The starting design is an 88-residue helical minibinder set against a pyridoxamine 5'-phosphate oxidase family protein from Ilumatobacter sp. All structures and binding changes described here are computed predictions, with nothing measured in the lab.

Target sequence: MTTDPSRPLPELMKGGTTLMVATRSADGEVDSRPLTVADVSGSTIRILIDTTADWARQLTDGDWTHVTLCDTRSNDFASLTGTFTTTTDPAEIDELWNPFAGAYFDDGRESVGIAVMDIAPERGEYWDSPSGRIGSLISLVKAKLGDGEDSGEHGDVSV

Starting design: SLEEKIKAVYDLIKNPKDRKWFLDLLAFGLKNGVPAEFMMAAVRRYFGKRGRDSEELMKPIEEFLEEFEYVEDKEAMMKAIQELFALQ

The two are predicted to dock like this:
Amino acid sequence: MTTDPSRPLPELMKGGTTLMVATRSADGEVDSRPLTVADVSGSTIRILIDTTADWARQLTDGDWTHVTLCDTRSNDFASLTGTFTTTTDPAEIDELWNPFAGAYFDDGRESVGIAVMDIAPERGEYWDSPSGRIGSLISLVKAKLGDGEDSGEHGDVSV
Amino acid sequence: SLEEKIKAVYDLIKNPKDRKWFLDLLAFGLKNGVPAEFMMAAVRRYFGKRGRDSEELMKPIEEFLEEFEYVEDKEAMMKAIQELFALQ
């Protein structure tokens, strides 16, 4: 088993996890909003979003994003920085559809503006239960970027 | 019992599509360990967008979800959810 002191992303979040997702607005300010994870696929956080919402109208693939996990029930916290891409592929939207999407989208699956936001964390920190220990979610996607970092195995991370 | 409380909340939700959505949310939240505050945020958004978020409905749901988060026997609760699905 490839063991690493860092926690793999699927151990920190899964479908149904609520995250604060921050992006930069057109005027350069950071805005954030709560979004529900639809799925975690390897090192990618997949979220259904409404592209008609003001914050989502000007998203550009490859742009900066920051993700905060704050789960006071389990005392799990994370602060992740990375980039995102979006897709409107109907097959991917159908695969990710869930009740939180039903709460978010007024007309359900037929709503206008449904997209998948794929967040690729590149670095971050976490704090976990029971002791509030601090660890690093280092280099979750660095191997995919071809930067020569040590970590890069699917589901495993190290500094 | 918590099973009796879920039926009471189910009966307060009058719209059949809303009932199905709510049961789907409970099943999803139970399976994935979703905290009550996040499930309640989804409830308020769902009903609020549809103009059906009276406090006479929201308050009992919130109280139920706070207990639902700590349900001990998840298999029994899933079964109760499935039985309510069968009423649809």

The binder sits mainly on its second and third helices. From helix 2, Trp21, Asp24, Leu25 and Phe28 gather around the target's Pro99 and Phe100, while Asn32 and the loop residue Val34 lie against target Gly15 and Gly16. Helix 3 runs from Phe38, on target Thr18, past Ala42, Arg45 and Tyr46 to Lys49, which forms a salt bridge with target Asp106. On helix 4, Glu69 and Tyr70 hold target Arg73.

Each variant is built on the best design so far, called the baseline, and compared with it. Mutations are always in the binder.

## Variant 1: V34F + P35G

Both positions are in the loop between helices 2 and 3, where Val34 rests on target Gly16 and Pro35 grazes target Arg73. Computed binding goes down sharply, and the pair is dropped. No reliable pose emerges. A bulky ring may crowd the loop, or glycine may loosen a turn that proline keeps rigid.

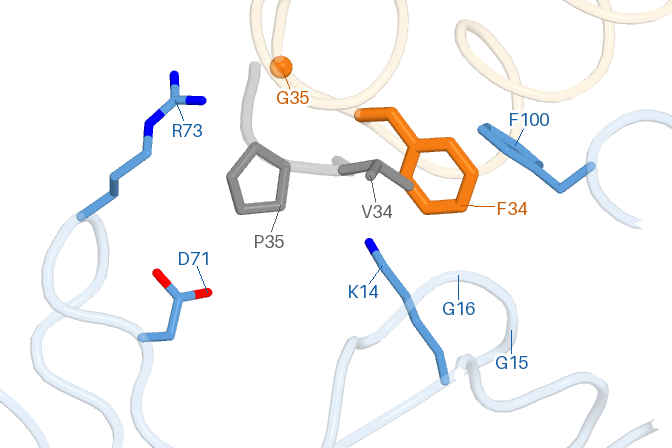
V34F + P35G near target Gly16, Arg73 and Phe100, with old side chains in gray, new ones in orange and target residues in blue. In every panel, a dashed line is a polar contact in that particular model; some don't hold up in repeat predictions, and the text doesn't count them.

## Variant 2: W21F

Trp21 on helix 2 lies against target Pro99 and Ala103 and hydrogen-bonds to the Pro99 backbone. The mutation is predicted to destabilize the complex, so tryptophan stays. Phe21 keeps only the Ala103 contact. Its smaller ring lacks the indole NH, and losing both the bond and the packing at Pro99 probably explains the decline.

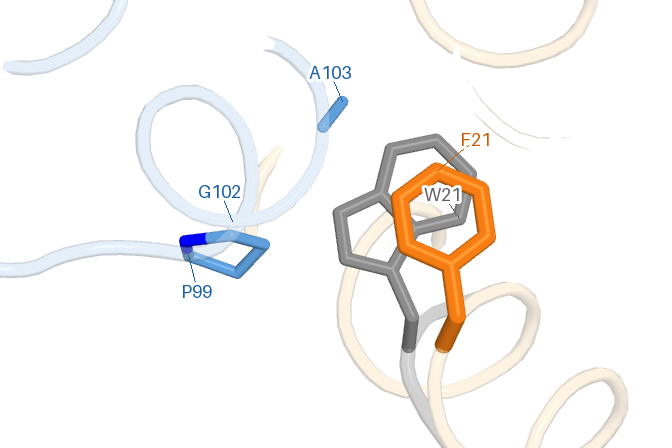
W21F beside target Pro99, Gly102 and Ala103.

## Variant 3: V34E + F38Q

Polar side chains replace Val34, which touches target Gly16, and Phe38, which touches target Thr18. Computed binding is about level, and the baseline stands. The binder shifts: Glu34 meets target Phe100, Gln38 just brushes it, and binder Phe28 leaves target Gly15. The new arrangement may make up for the contacts it gives away.

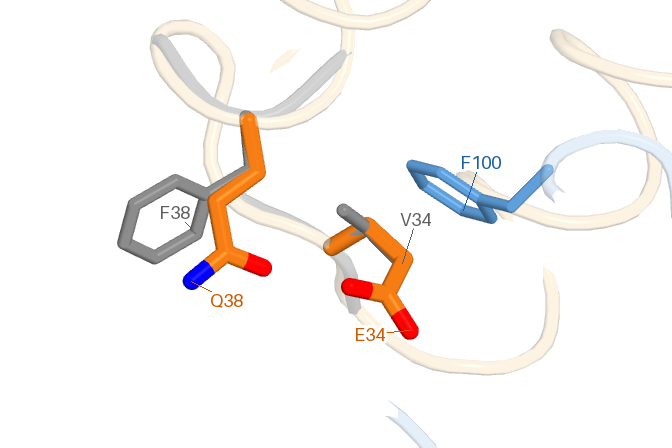
V34E + F38Q near target Phe100, with the old binder laid onto the new pose.

## Variant 4: F28Y + R45G

Phe28 spans the target's Gly15, Gly16 and Asn98 through Phe100, while Arg45 lies along target Ala103 and Tyr104. The predicted stability of the complex hardly changes, and neither mutation is kept. Tyr28 retains the old contacts except Gly16, and Gly45 scarcely reaches Ala103. Either the arginine is dispensable in this setting or the tyrosine offsets its loss.

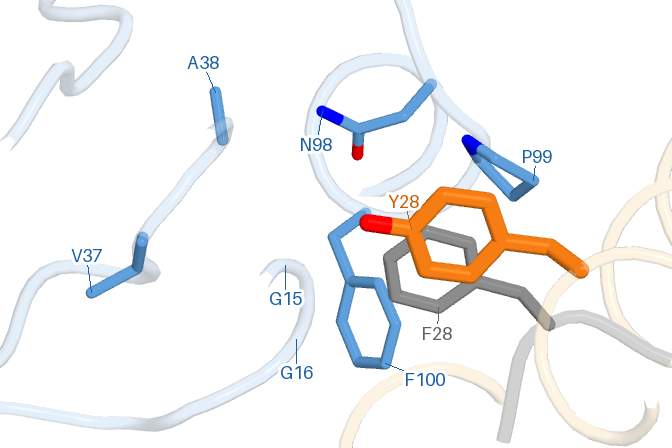
F28Y among target Gly15, Gly16, Asn98, Pro99 and Phe100.

## Variant 5: K17E + F28L

On helix 2, Lys17 has no lasting contact with the target, whereas Phe28 bridges the target's Gly15 and Pro99 regions. This pair is predicted to stabilize the complex and becomes the baseline.

Glu17 likewise has no steady partner, Leu28 touches only target Phe100, and binder Asp24 leaves target Pro99. These thinner contacts do not explain the gain. Leucine may fit more easily, or the charge reversal may act indirectly, but neither mutation can be credited alone.

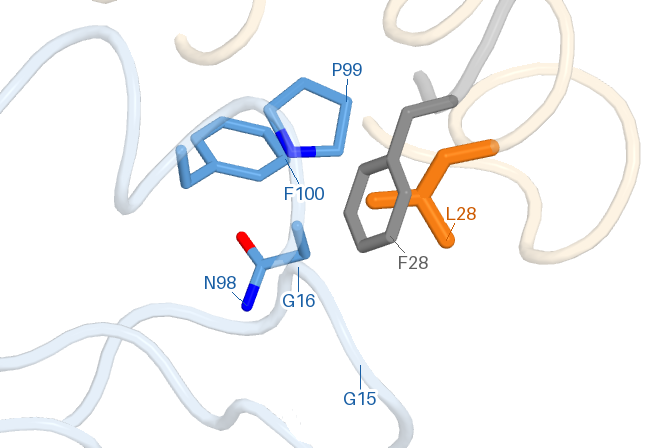
F28L with target Gly15, Gly16, Asn98, Pro99 and Phe100.

## Variant 6: W21F + P35D

Trp21 packs against target Pro99 and bonds to its backbone, and Pro35 lightly touches target Arg73. The mutations are predicted to destabilize the complex severely and are discarded. The binder has no dependable placement. W21F was already unfavorable alone, and replacing the loop proline may add to the damage.

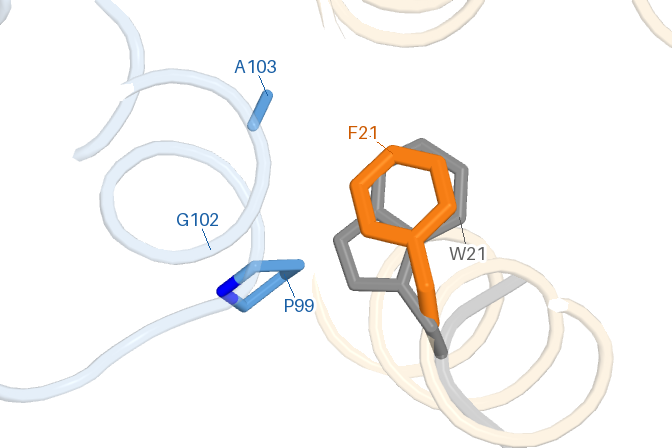
W21F next to target Pro99, Gly102 and Ala103.

## Variant 7: Y46L + K49Y

On helix 3, Tyr46 rests on target Ala103, and Lys49 pairs with target Asp106 while bonding to the backbone of target Tyr104. Computed binding falls steeply, leaving the baseline unchanged.

Leu46 still meets Ala103 and Tyr49 lies against Asp106, but the lysine's polar links are gone. Binder Arg45 also leaves Ala103, while binder Glu37 gains a salt bridge to target Arg73. The lost links, the smaller side chain at 46, or both could be responsible.

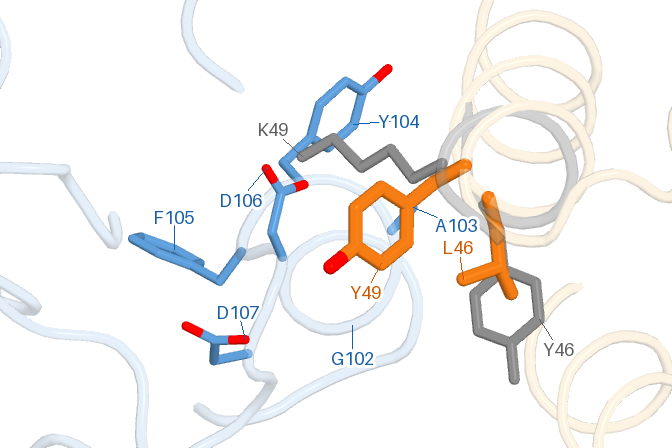
Y46L + K49Y along the target stretch from Gly102 to Asp107.

## Variant 8: F38W

Phe38 on helix 3 contacts only Thr18, on a target strand. With tryptophan there, computed binding goes up, and the mutation joins the baseline. Trp38 keeps Thr18 and extends to target Thr17 and Asp71, so the larger ring probably covers surface that phenylalanine leaves open.

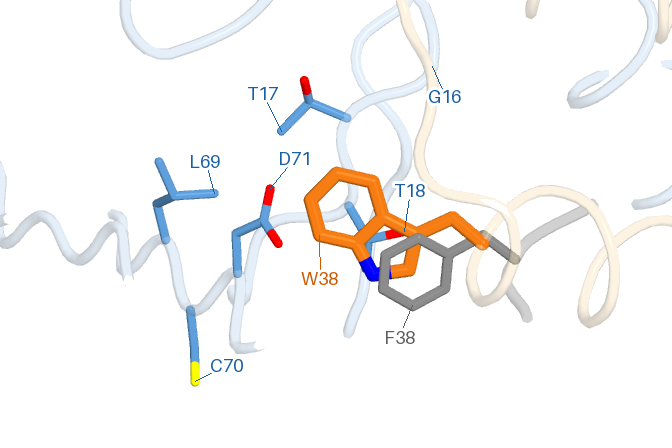
F38W against target Thr17, Thr18 and Asp71.

## Variant 9: N32V + R45A

In this baseline, Asn32 touches target Lys14 and hydrogen-bonds to the backbone of target Gly15, and Arg45 covers target Ala103 and Tyr104. Strong destabilization of the complex is predicted, and the pair is set aside. There is no trustworthy pose to inspect. Valine cannot make the side-chain hydrogen bond and alanine has little reach, though the earlier tolerance of Gly45 cautions against blaming position 45 alone.

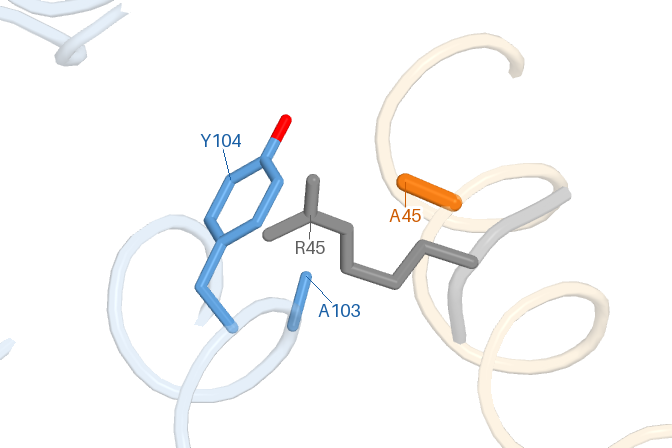
R45A beside target Ala103 and Tyr104.

## Variant 10: L28W + R45E

Leu28 sits on target Phe100, and Arg45 on target Ala103 and Tyr104. Computed binding drops a long way, so both residues stay as they were.

Trp28 spreads over target Gly15, Gly16 and Asn98 through Phe100, and binder Trp38 gains Gly16. However, binder Asn32 and Val34 lose their hold on that glycine loop, and Glu45 keeps only Ala103. The large ring may displace its neighbors, and glutamate may be repelled by target Asp106.

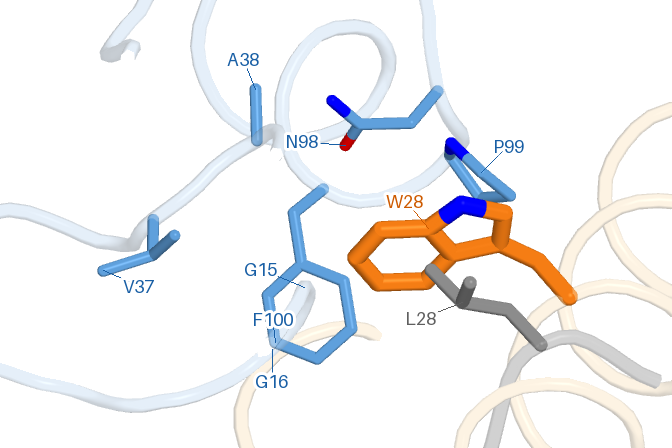
L28W among target Gly15, Gly16, Asn98, Pro99 and Phe100.

## Variant 11: W38Y

Trp38 covers target Thr17, Thr18 and Asp71. Tyrosine is predicted to destabilize the complex and is not carried forward. Like the original phenylalanine, it reaches only Thr18, which supports the idea that tryptophan's advantage over the smaller rings is its coverage.

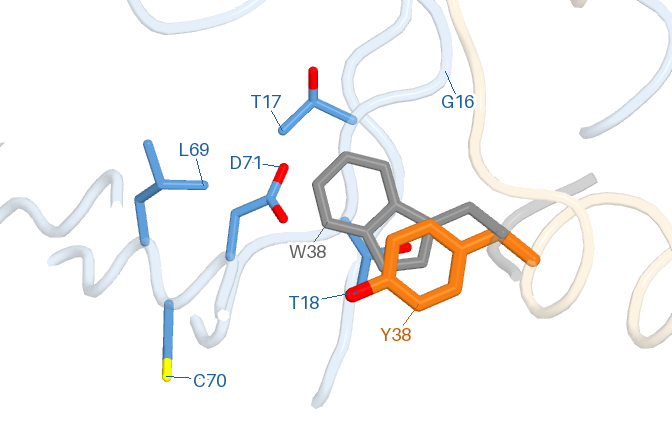
W38Y near target Thr17, Thr18 and Asp71.

## Variant 12: A42L + R45Y

Ala42 faces target Phe100, and a helical turn away Arg45 meets target Ala103 and Tyr104. Computed binding goes far down, and the baseline holds. The prediction settles on no clear pose. Leucine may be too large for the space beside Phe100, although the tyrosine could also contribute.

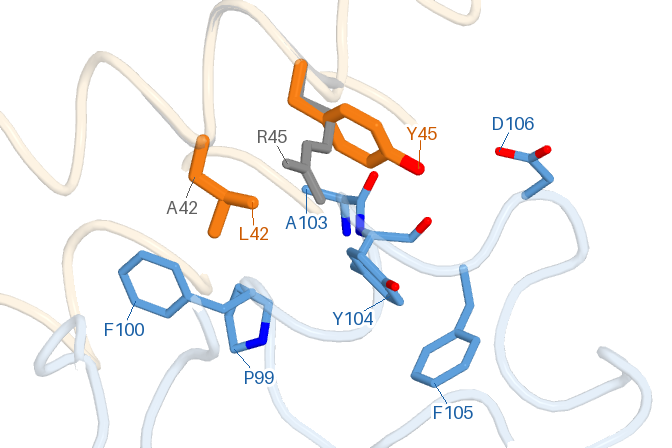
A42L + R45Y laid onto the earlier design's pose, near target Phe100, Ala103 and Tyr104.

## Variant 13: A42R

Here only Ala42 changes, its methyl group lying against target Phe100. Arginine is predicted to destabilize the complex greatly and is rejected. No credible binding arrangement remains. A long, charged side chain probably cannot fit where the helix approaches this hydrophobic ring so closely, and a size limit would also fit the variant containing A42L.

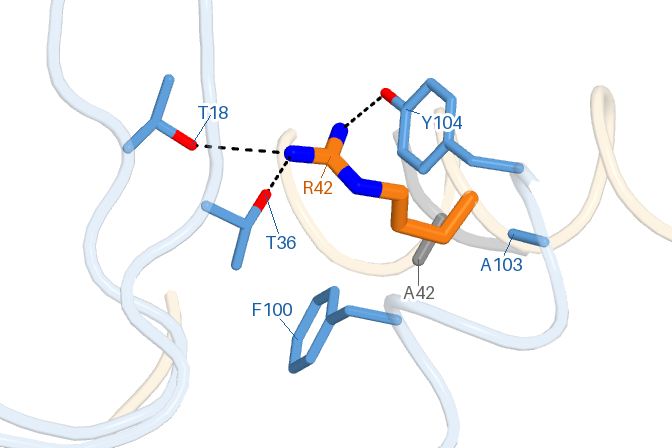
A42R with target Thr18, Thr36, Phe100, Ala103 and Tyr104.

## Variant 14: K49N + R50N

Lys49 makes a salt bridge to target Asp106 and a backbone hydrogen bond to target Tyr104, while Arg50 only skims target Gly102. Computed binding goes down, and the pair is not kept. Asn49 hydrogen-bonds to Asp106 and the target Ala103 backbone, and Asn50 has no consistent partner. Removing two positive charges near an acidic loop may cost more than these neutral bonds return.

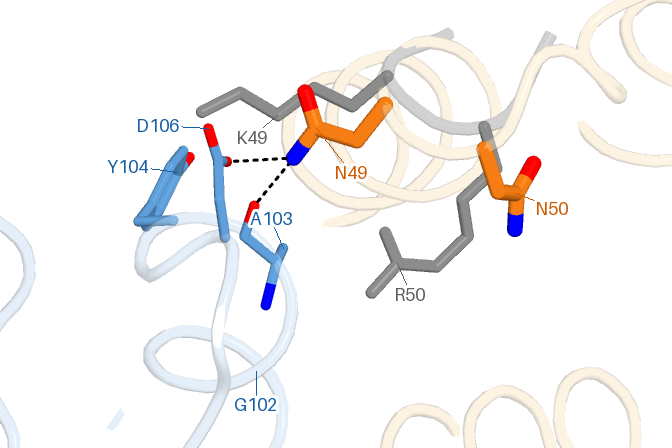
K49N + R50N near target Gly102, Ala103, Tyr104 and Asp106.

## Variant 15: P35D + R45K

Pro35 now has a glancing contact with target Asp71, and Arg45 lies across target Ala103 and Tyr104. The result is a large predicted destabilization, so the baseline remains. The binder cannot be placed with confidence. Since lysine preserves the charge at 45 and every variant replacing Pro35 has lost its pose, the proline is a plausible cause, though it is not tested alone.

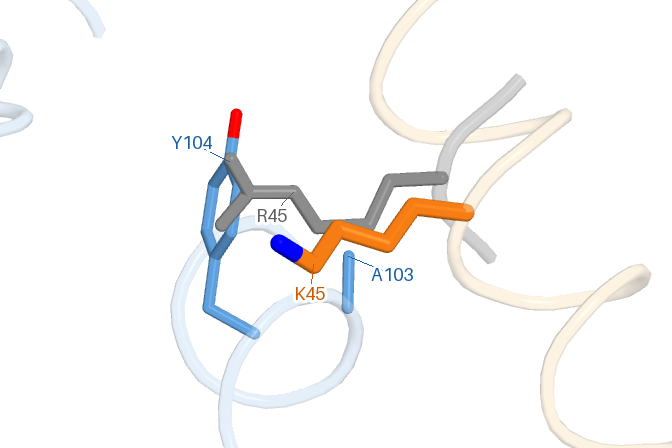
R45K beside target Ala103 and Tyr104.

## Variant 16: L28M + W38K

Leu28 touches target Phe100, and Trp38 lies over target Thr17, Thr18 and Asp71. Together the mutations are predicted to stabilize the complex, and both enter the baseline.

Met28 reaches target Gly15, Asn98, Pro99 and Phe100. Lys38 runs along target Gly16, Thr36 and Phe100 and hydrogen-bonds to Thr18 and Thr36, while binder Val34 gains Phe100. Flexible methionine may fill its space without crowding, and lysine seems to suit a mixed surface, offering carbon to the ring and an amine to the threonines. Their separate contributions are unknown.

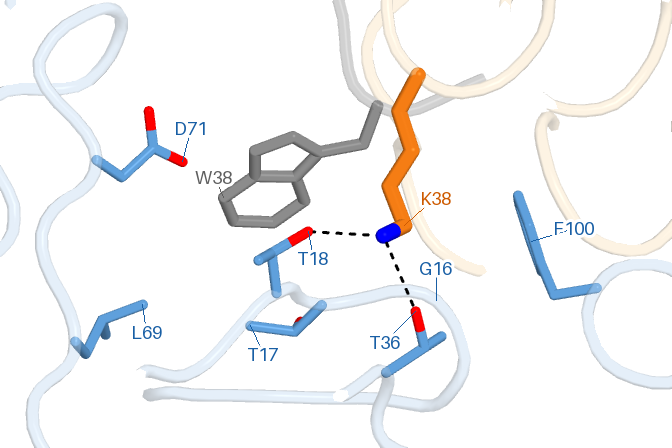
W38K among target Gly16, Thr18, Thr36 and Phe100.

## Variant 17: R50M

Arg50 on helix 3 makes only marginal contact with target Gly102. Computed binding is essentially unchanged, and arginine stays. Met50 finds no lasting contact. Binder Lys49 trades its bond to target Tyr104 and its Asp106 salt bridge for backbone bonds to target Gly102 and Phe105, suggesting that it can hold this region in more than one way.

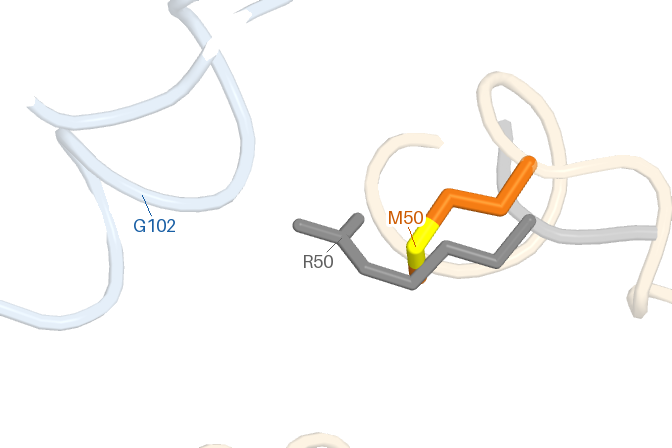
R50M near target Gly102.

## The final design

The best design is variant 16, which differs from the start by K17E + F28M + F38K. Its computed binding is far above the starting design's, and its interface is predicted with confidence.

Final sequence: SLEEKIKAVYDLIKNPEDRKWFLDLLAMGLKNGVPAEKMMAAVRRYFGKRGRDSEELMKPIEEFLEEFEYVEDKEAMMKAIQELFALQ

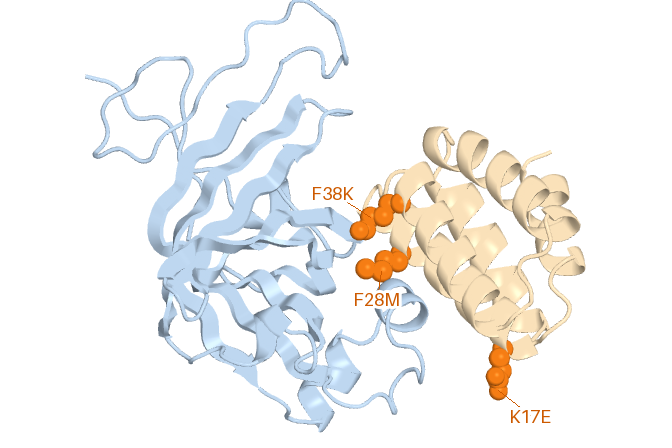
The whole final complex, with the target in pale blue, the binder in pale orange and the side chains that differ from the start as orange spheres.

## What the target wants

The predictions favor a binder that surrounds target Pro99 and Phe100 with hydrophobic side chains: Trp21, which adds a backbone hydrogen bond, Leu25, Val34 and a small Ala42. At binder position 28, the improved designs carry leucine or methionine, though each arrived with another mutation. At 38, tryptophan outperforms smaller rings, and a lysine bonding to target Thr18 and Thr36 does better still when paired with Met28.

Around this core, the favored design keeps polar links from Asn32 to target Gly15, from Arg45 and Lys49 to the target's Ala103 to Asp106 stretch, and from Glu69 to target Arg73, with Tyr46 resting on target Ala103. The clearest things to avoid are phenylalanine at 21 and arginine at 42. Paired mutations also argue, less directly, against other bulk at 42, replacing Pro35 or Asn32, combining tryptophan at 28 with an acid at 45, and removing the positive charge at 49.